Designing a nanobody against ribosomal protein bS6

The target is small ribosomal subunit protein bS6 from Aquificota: MEKRCYESVVVFTPDLTEQEQEEQIKWVKELIAKNDGQLLKVDVWGKRKLAYEIEKKKEGYYVLFLFWGTPYTVEGMEKAYRINHNILRYLTVKRKDKECEKEEPKEQ

The starting binder is a nanobody (VHH): QLQLVESGGGLVQAGGSMRLSCAASRNIRLNDMGWHRQAPGKQRELVAKIDVDGTYYADSVKGRFTISRDNTKNTVYLQMNSLKVEDTAVYYCAAGLLGAEFDYWGQGTQVTVSS

Backbone model:
């Protein structure tokens, strides 16, 4: 199955320390690789006020992950998201392949 | 950065209809989208919002206005029916990340409803 470009936004609980935030990001990176995905970019947007409360939280810590993957990559990632107590909300969408191509490493 | 450009405003008689459009400069699939308005001398108010859970409307426009989105065109619409003079305002398109407050705003388009 050919890989496609995906972007996953994860909204973590605001209650994490910086070290815990880094650990959560690392956990997602490893999850992508474990499910036969290739991480391209991590885009940390940080804390944002929520328009409405999610699980009694008024803020969320937003991180976006861009990666090459398959539908099985996404399924495996989202199964793990559902049981992670630090994740308030998530959404994964398919992107045009050109968006991932722009972020591929260049050879030196 | 996400840029939002409103269009479709203008002058309309009371009882009439008008459709506003908001063109986004990039994919908006991960965004909540909304329309706000500001009448002269008034504070800006949320009119309609569309997110992954559905739509929301201010009580003053329920049944008359409809928000929709076309993700393939990166465009959000506001269909305004049965317009009243009280609907006269500058209408702004807004966007935010999933569940977040709106961080991106258009420049606005004037809607004027004459009696």
């Amino acid at each position: 199955m050919e890989k496609r470009c995906y972007e996953s936004v994860v909204v973590f609980t605001p209650d994490l320390t910086e070290q815990e935030q880094e650990e959560q990001i690392k956990w997602v990176k490893e999850l992508i690789a474990k499910n036969d995905g290739q991480l391209l970019k991590v885009d940390v947007w940080g804390k944002r006020k929520l328009a409405y409360e999610i699980e009694k939280k008024k803020e969320g810590y937003y991180v976006l992950f861009l990666f090459w993957g398959t539908p099985y990559t996404v399924e495996g990632m989202e199964k793990a998201y559902r049981i992670n107590h630090n994740i308030l909300r998530y959404l994964t969408v398919k992107r045009k392949d050109k968006e991932c191509e722009k972020e591929e490493p260049k050879e030196q | 950065q996400l840029q939002l450009v409103e269009s479709g405003g203008g002058l309309v008689q009371a009882g009439g209809s008008m459709r506003l459009s908001c063109a986004a400069s990039r994919n908006i699939r991960l965004n909540d989208m909304g329309w706000h308005r500001q009448a002269p001398g008034k504070q800006r108010e949320l009119v309609a919002k569309i997110d992954v859970d559905g739509t929301y409307y201010a009580d003053s426009v329920k049944g008359r206005f409809t928000i929709s989105r076309d993700n393939t065109k990166n465009t959000v619409y506001l269909q305004m029916n049965s317009l009243k003079v009280e609907d006269t305002a500058v209408y702004y398109c807004a966007a935010g990340l999933l569940g977040a407050e709106f961080d991106y705003w258009g420049q606005g388009t004037q809607v004027t409803v004459s009696s």

Residues are numbered sequentially along each chain, not by an antibody scheme. Every structure and binding outcome here is computed, and none is measured.

The site lies mostly on the target's strands, where Val9, Trp45, Tyr62, Leu91 and Val93 offer hydrophobic surface among the charged Glu7, Arg48 and Arg89. A target loop adds Ala51, Tyr52 and Ile54. The nanobody engages the site with all three CDR loops. Each mutant is built from, and compared with, the best design so far, called the template.

1. L30N+G99L. In CDR1, Leu30 rests on target Glu7, Val9, Leu91 and Val93. In CDR3, Gly99 shares a backbone hydrogen bond with target Ala51. As far as predicted binding goes, the pair is detrimental. No reliable complex emerges. A polar asparagine may suit this largely hydrophobic patch poorly, but the edits are not separated here.

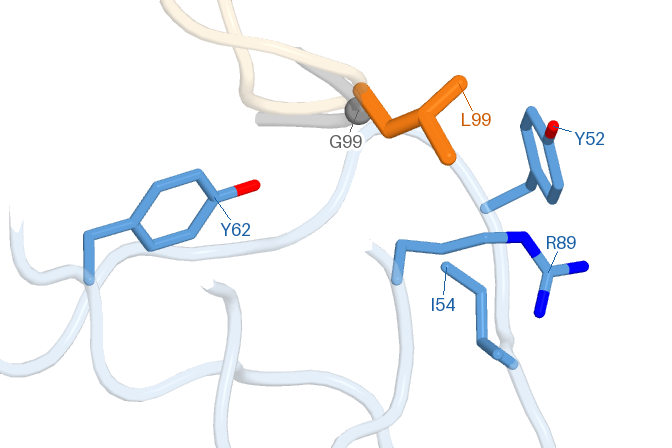
G99L near target Tyr52, Ile54, Tyr62 and Arg89, with the old side chain gray, the new one orange and target residues blue. Here and below, any dashes link polar atoms that lie close in one sampled model; the discussion ignores those that don't recur across predictions.

2. L30F+G99L. The same residues change: Leu30 on the hydrophobic patch, and Gly99, bonded to target Ala51. For this mutant, the interface is predicted to bind better, and it becomes the template. Phe30 adds target Leu64, while Leu99 keeps the backbone bond and reaches target Ile54 and Arg89. Binder Arg29 gains a salt bridge to target Glu7. Only position 30 differs from mutant 1, suggesting that it needs a hydrophobic side chain.

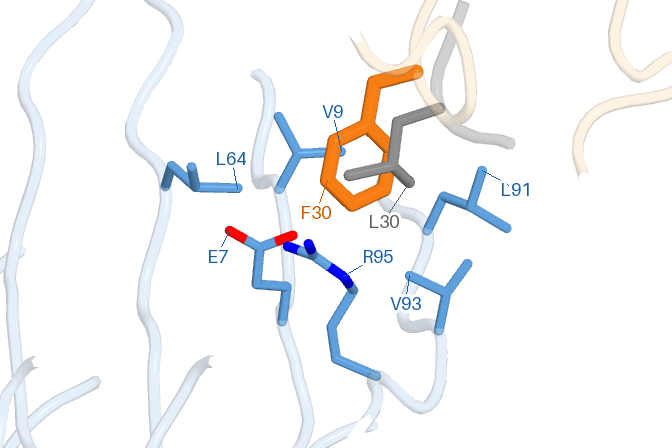
L30F among target Glu7, Val9, Leu64, Leu91 and Val93.

3. D51L+L98T. Asp51, in CDR2, grazes target Tyr52, and the backbone of Leu98, in CDR3, hydrogen-bonds to target Tyr62. For binding, the pair is predicted to be very harmful. The binder cannot be placed with confidence. Either the lost carboxylate or the shorter, more polar threonine could be responsible.

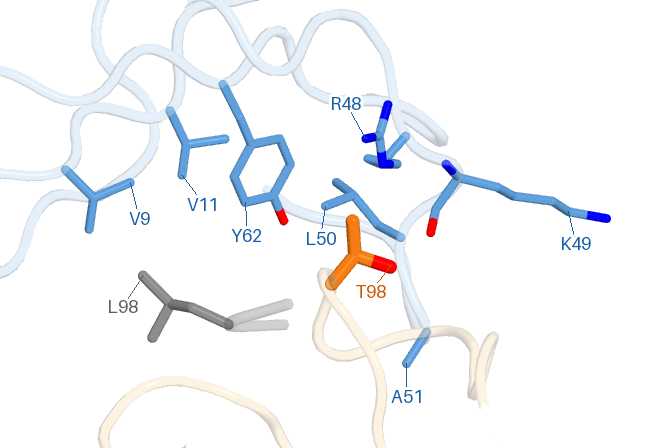
L98T laid onto the template's pose, near target Val9, Val11 and Tyr62.

4. L97F+L99G. Leu97, in CDR3, lies against target Trp45, Arg48 and Tyr62, while Leu99 meets target Ala51, Ile54 and Arg89. Against the template, this mutant loses heavily on predicted affinity. There is no dependable structure to inspect, but glycine cannot supply leucine's packing, and the ring at 97 may fit badly.

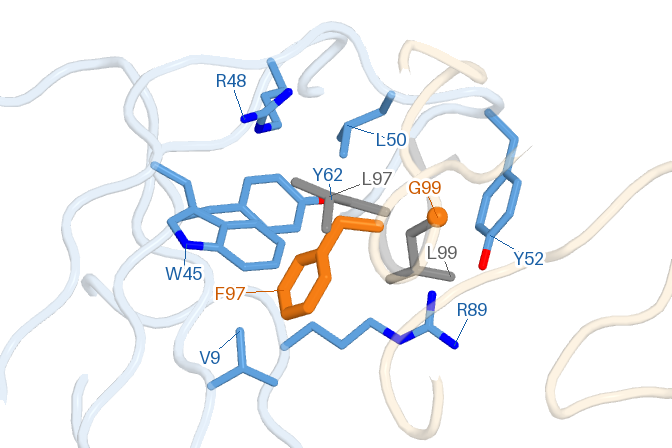
L97F+L99G with target Trp45, Arg48, Tyr52, Tyr62 and Arg89.

5. D53G+L99V. Asp53, in CDR2, hydrogen-bonds to target Tyr52, and the Leu99 side chain touches target Ile54 and Arg89. Per the model, the pair probably leaves affinity about the same, so the template stays. Gly53 makes no lasting contact, while Val99 keeps leucine's partners and adds target Tyr52. Both edits may be tolerated, or a gain may offset a loss.

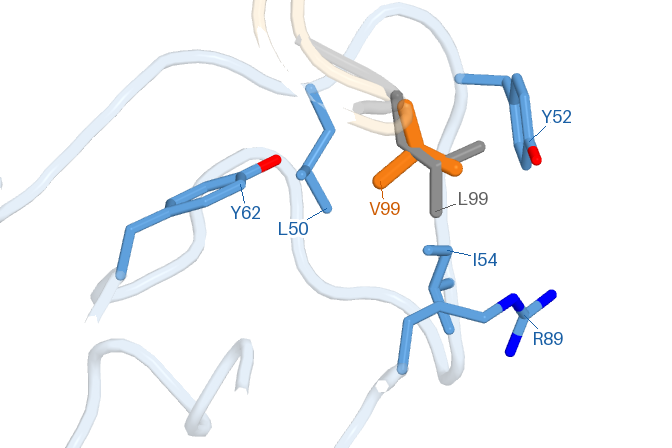
L99V beside target Tyr52, Ile54 and Arg89.

6. L97F. This single edit replaces the leucine lying on target Trp45, Arg48 and Tyr62. Swapping it in is expected to leave the nanobody a weaker binder. Its placement is uncertain, so a poor fit of the larger ring in this loop is only an inference. Mutant 4 fares worse still, which suggests that removing Leu99 carries its own cost.

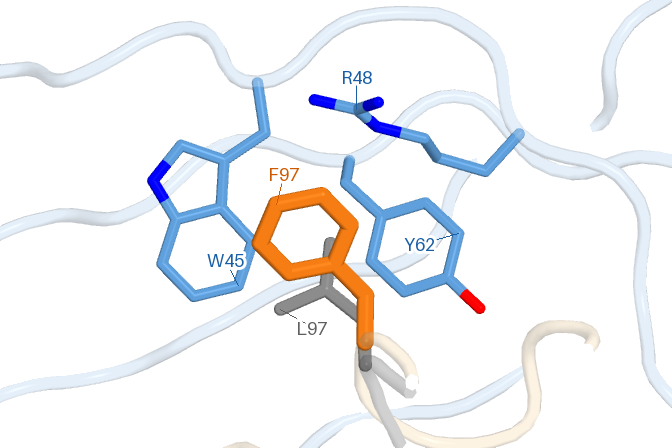
L97F beside target Trp45, Arg48 and Tyr62.

7. L97F+A100L. Leu97 contacts target Trp45, Arg48 and Tyr62, while Ala100, also in CDR3, only brushes target residues 48 to 51 and Tyr62. As far as modelled binding goes, the pair is beneficial, and both edits enter the template. Phe97 settles on target Val9, Trp45 and Leu91, and Leu100 covers target Arg48 and Tyr62. Comparison with mutant 6 shows that A100L rescues the Phe97 design, perhaps by taking over the contacts that position 97 gives up. An edit's value can depend on its neighbors.

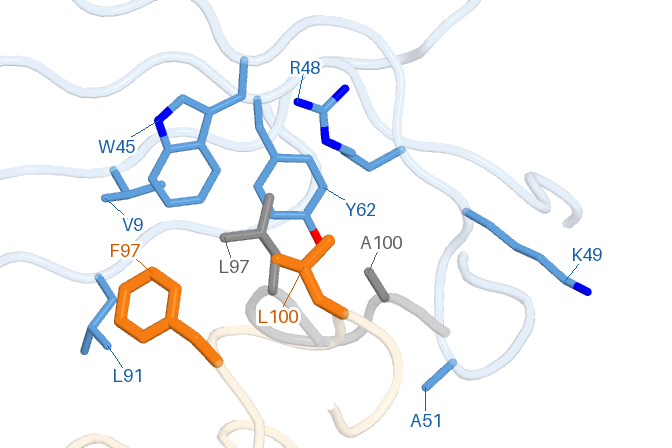
L97F+A100L with target Val9, Trp45, Arg48, Tyr62 and Leu91.

8. D51Y+L98G. Asp51 now hydrogen-bonds to target Tyr52, and Leu98 nestles among target Val9, Val11, Tyr62, Tyr90 and Leu91. For this mutant, the interface is predicted to bind far worse. No trustworthy pose results. Glycine probably empties a hydrophobic spot and loosens the loop, though the bulky tyrosine may also interfere.

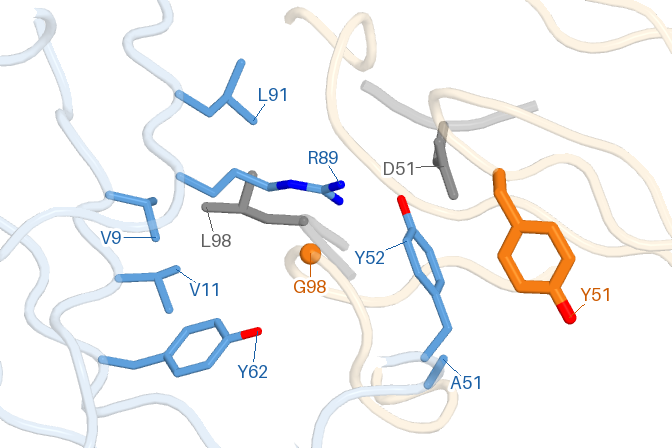
D51Y+L98G with target Val9, Val11, Tyr52, Tyr62 and Leu91.

9. D53Y+F97W. Asp53 has a hydrogen bond to target Tyr52 and a salt bridge to target Arg89, and Phe97 touches target Val9, Trp45 and Leu91. For computed binding, the pair is harmful. Trp97 keeps the same partners. Tyr53 leans on target Arg89 and bonds to the backbone of target Tyr90, but loses both of aspartate's interactions. The missing charge pair is a plausible cost, as is tryptophan's bulk.

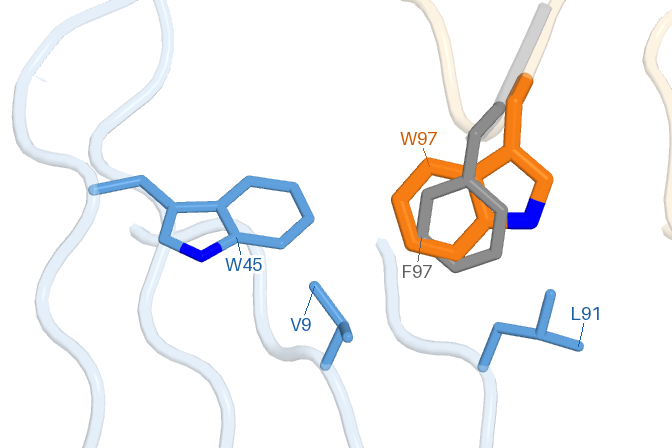
F97W against target Val9, Trp45 and Leu91.

10. D53E+L99G. Asp53 bonds to target Tyr52 and Arg89, and Leu99 lies against both of these and target Ile54. Against the template, the mutant loses on predicted affinity. Glu53 touches target Arg89 without a salt bridge, so charge alone seems insufficient. Gly99 makes backbone bonds to target Ala51 and Tyr52, but the side-chain packing is gone. Both losses may contribute.

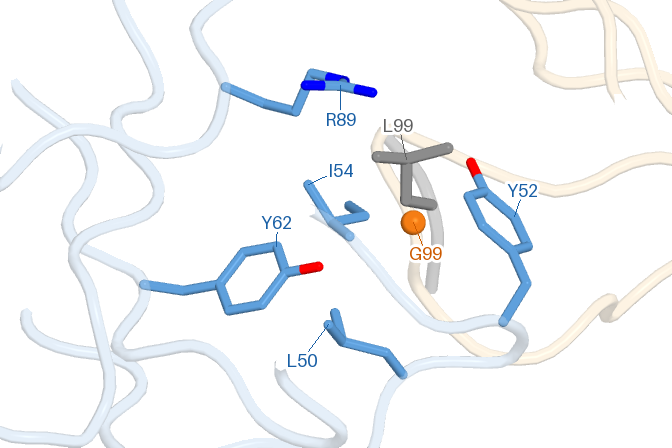
L99G near target Tyr52, Ile54 and Arg89.

11. L98W+L100F. Leu98 sits among target Val9, Val11, Tyr62, Tyr90 and Leu91, and Leu100 on target Arg48 and Tyr62. Per the model, the pair probably lowers affinity a great deal. No convincing arrangement is found. Two large rings may overfill spaces that accommodate leucines.

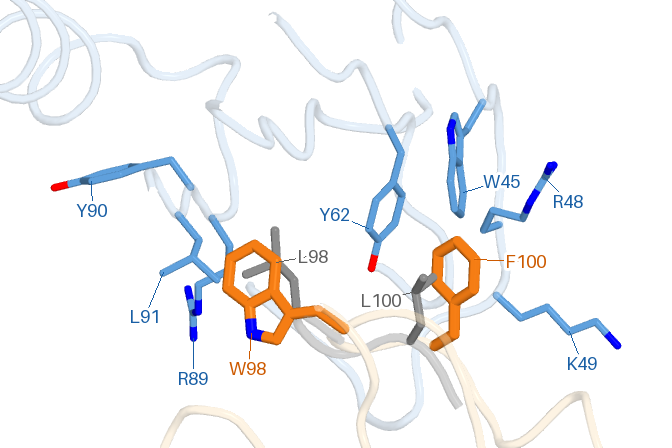
L98W+L100F with target Arg48, Tyr62, Tyr90 and Leu91.

12. K49L+F97I. Binder Lys49, in CDR2, hardly reaches target Tyr52, while Phe97 spans target Val9, Trp45 and Leu91. Swapping in this pair is expected to give a weaker binder. Leu49 now meets target Tyr52, but Ile97 retains only target Leu91, and binder Asp53 loses its hydrogen bond. Reduced coverage at 97 may outweigh the new contacts.

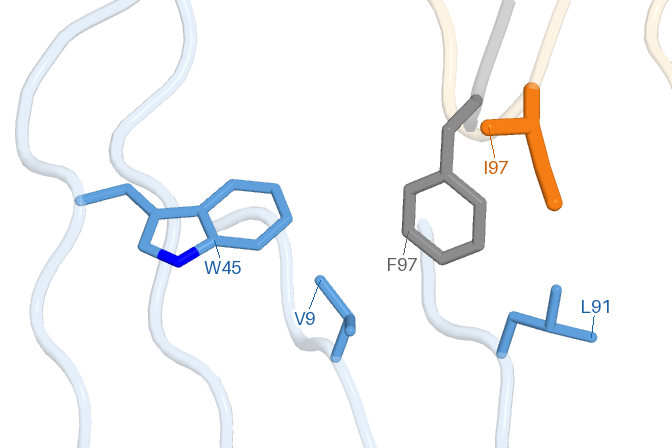
F97I near target Val9, Trp45 and Leu91.

13. L100I+Y104V. Leu100 rests on target Arg48 and Tyr62, and Tyr104, at the end of CDR3, has no consistent target contact. As far as predicted binding goes, the pair is beneficial, and both edits are kept. Ile100 has the same partners, and Val104 stays out of steady contact. Elsewhere, Phe30 gains target Glu7 and Val9, Phe97 trades target Leu91 for Tyr62, and Leu98 loses some packing. These shifts do not clearly explain the gain or assign it to either edit.

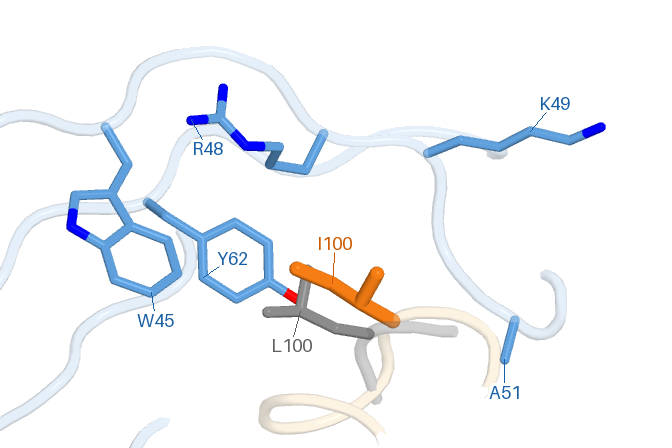
L100I beside target Trp45, Arg48 and Tyr62.

14. F30L. Phe30, which touches target Glu7, Val9, Leu91 and Val93, reverts to the starting residue. For this mutant, the interface is modelled to bind better, and it becomes the template. Leu30 keeps the three hydrophobic partners and drops target Glu7, so the smaller side chain may fit more comfortably. This hints that G99L drives the gain in mutant 2, although CDR3 has changed since then.

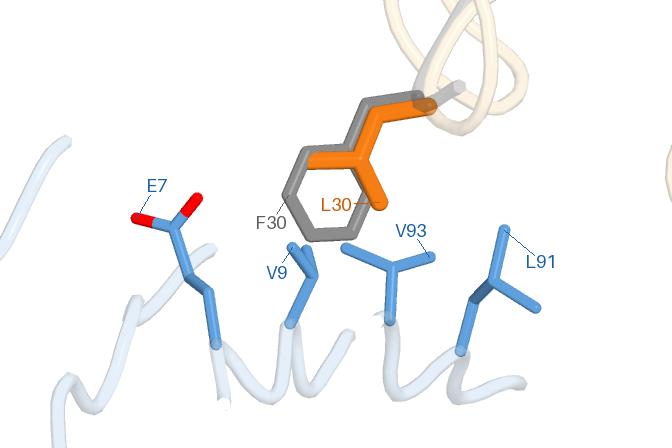
F30L among target Glu7, Val9, Leu91 and Val93.

15. L30I+F97S. Leu30 covers target Val9, Leu91 and Val93, and Phe97 covers target Val9, Trp45 and Tyr62. For binding, the pair is predicted to be severely harmful. The complex is too uncertain to read. Replacing a ring with a small polar serine is the likelier cause, though isoleucine's different branching may matter.

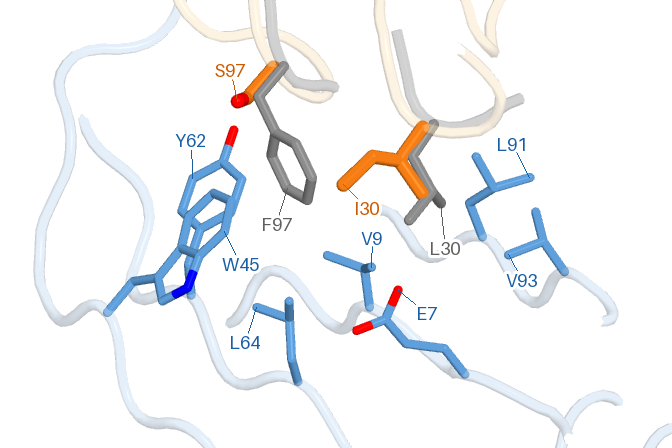
L30I+F97S with target Val9, Trp45, Tyr62, Leu91 and Val93.

16. K49I+F97I. Binder Lys49 skims target Tyr52, and Phe97 lies on target Val9, Trp45 and Tyr62. Against the template, this mutant loses by a wide margin on computed affinity. No reliable pose is available. As in mutant 12, isoleucine may be unable to replace the ring, but both mutants also remove the lysine.

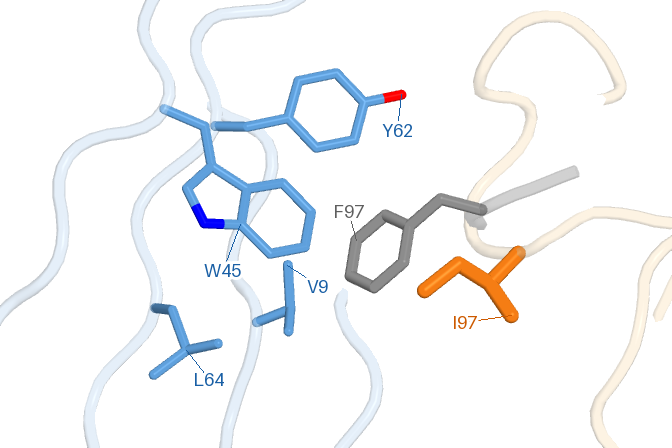
F97I near target Val9, Trp45, Tyr62 and Leu64.

17. D51F+I100W. Asp51 hydrogen-bonds to target Tyr52, and Ile100 contacts target Arg48 and Tyr62. Per the model, the pair probably lowers affinity sharply. The binder's position is unresolved. Phenylalanine cannot make aspartate's hydrogen bond, and tryptophan may be too large for position 100.

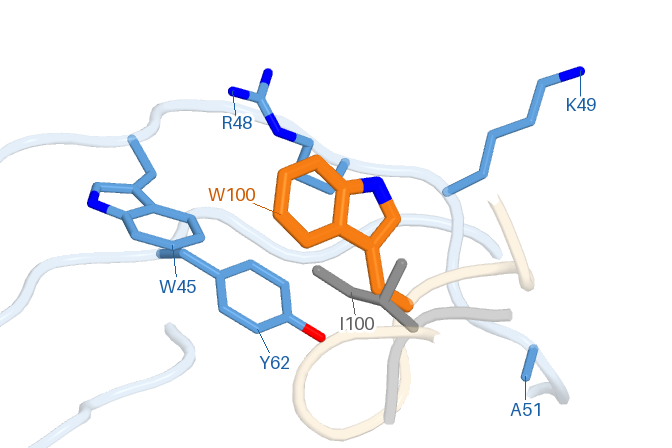
I100W near target Trp45, Arg48 and Tyr62.

The best design overall is mutant 14, which is predicted to bind far better than the starting nanobody. Relative to the start it carries L97F+G99L+A100I+Y104V, and its sequence is: QLQLVESGGGLVQAGGSMRLSCAASRNIRLNDMGWHRQAPGKQRELVAKIDVDGTYYADSVKGRFTISRDNTKNTVYLQMNSLKVEDTAVYYCAAGFLLIEFDVWGQGTQVTVSS

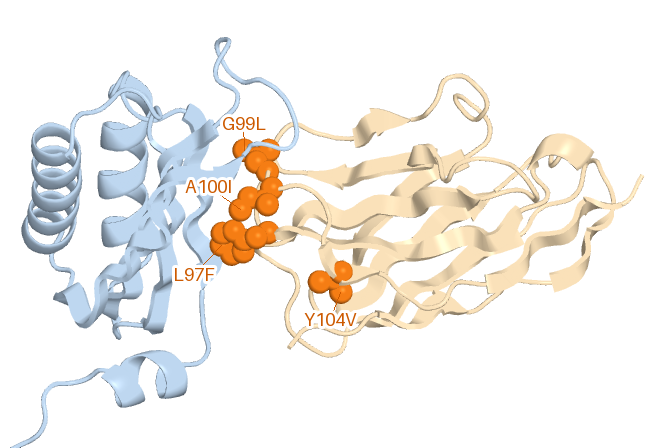
The final complex, with the target pale blue, the binder pale orange and the side chains that differ from the start as orange spheres.

Against this target, the predictions favor a hydrophobic run at binder positions 97 to 100. Phe97 covers target Val9, Trp45 and Tyr62, but is favored only with leucine or isoleucine at 100 to lie on target Arg48 and Tyr62. Leu98 meets target Val9 and Leu91, and an aliphatic residue at 99, leucine or possibly valine, meets target Tyr52 and Arg89. Backbone hydrogen bonds from 98 and 99 tie the run to target Tyr62 and Ala51.

Outside CDR3, the predictions favor leucine at 30 on the target's Val9, Leu91 and Val93 patch. They also favor keeping Asp51 and Asp53, which both bond to target Tyr52, with Asp53 pairing with target Arg89 as well. Position 53 has some latitude, since glycine is tolerated there alongside Val99.

The changes to avoid are a polar residue at 30, serine or isoleucine at 97, replacement of Leu98, glycine at 99, aromatic rings at 100 and bulky hydrophobic residues at 51. Most of these appear only in paired edits, so each is a warning about predicted binding and falls short of a proven cause.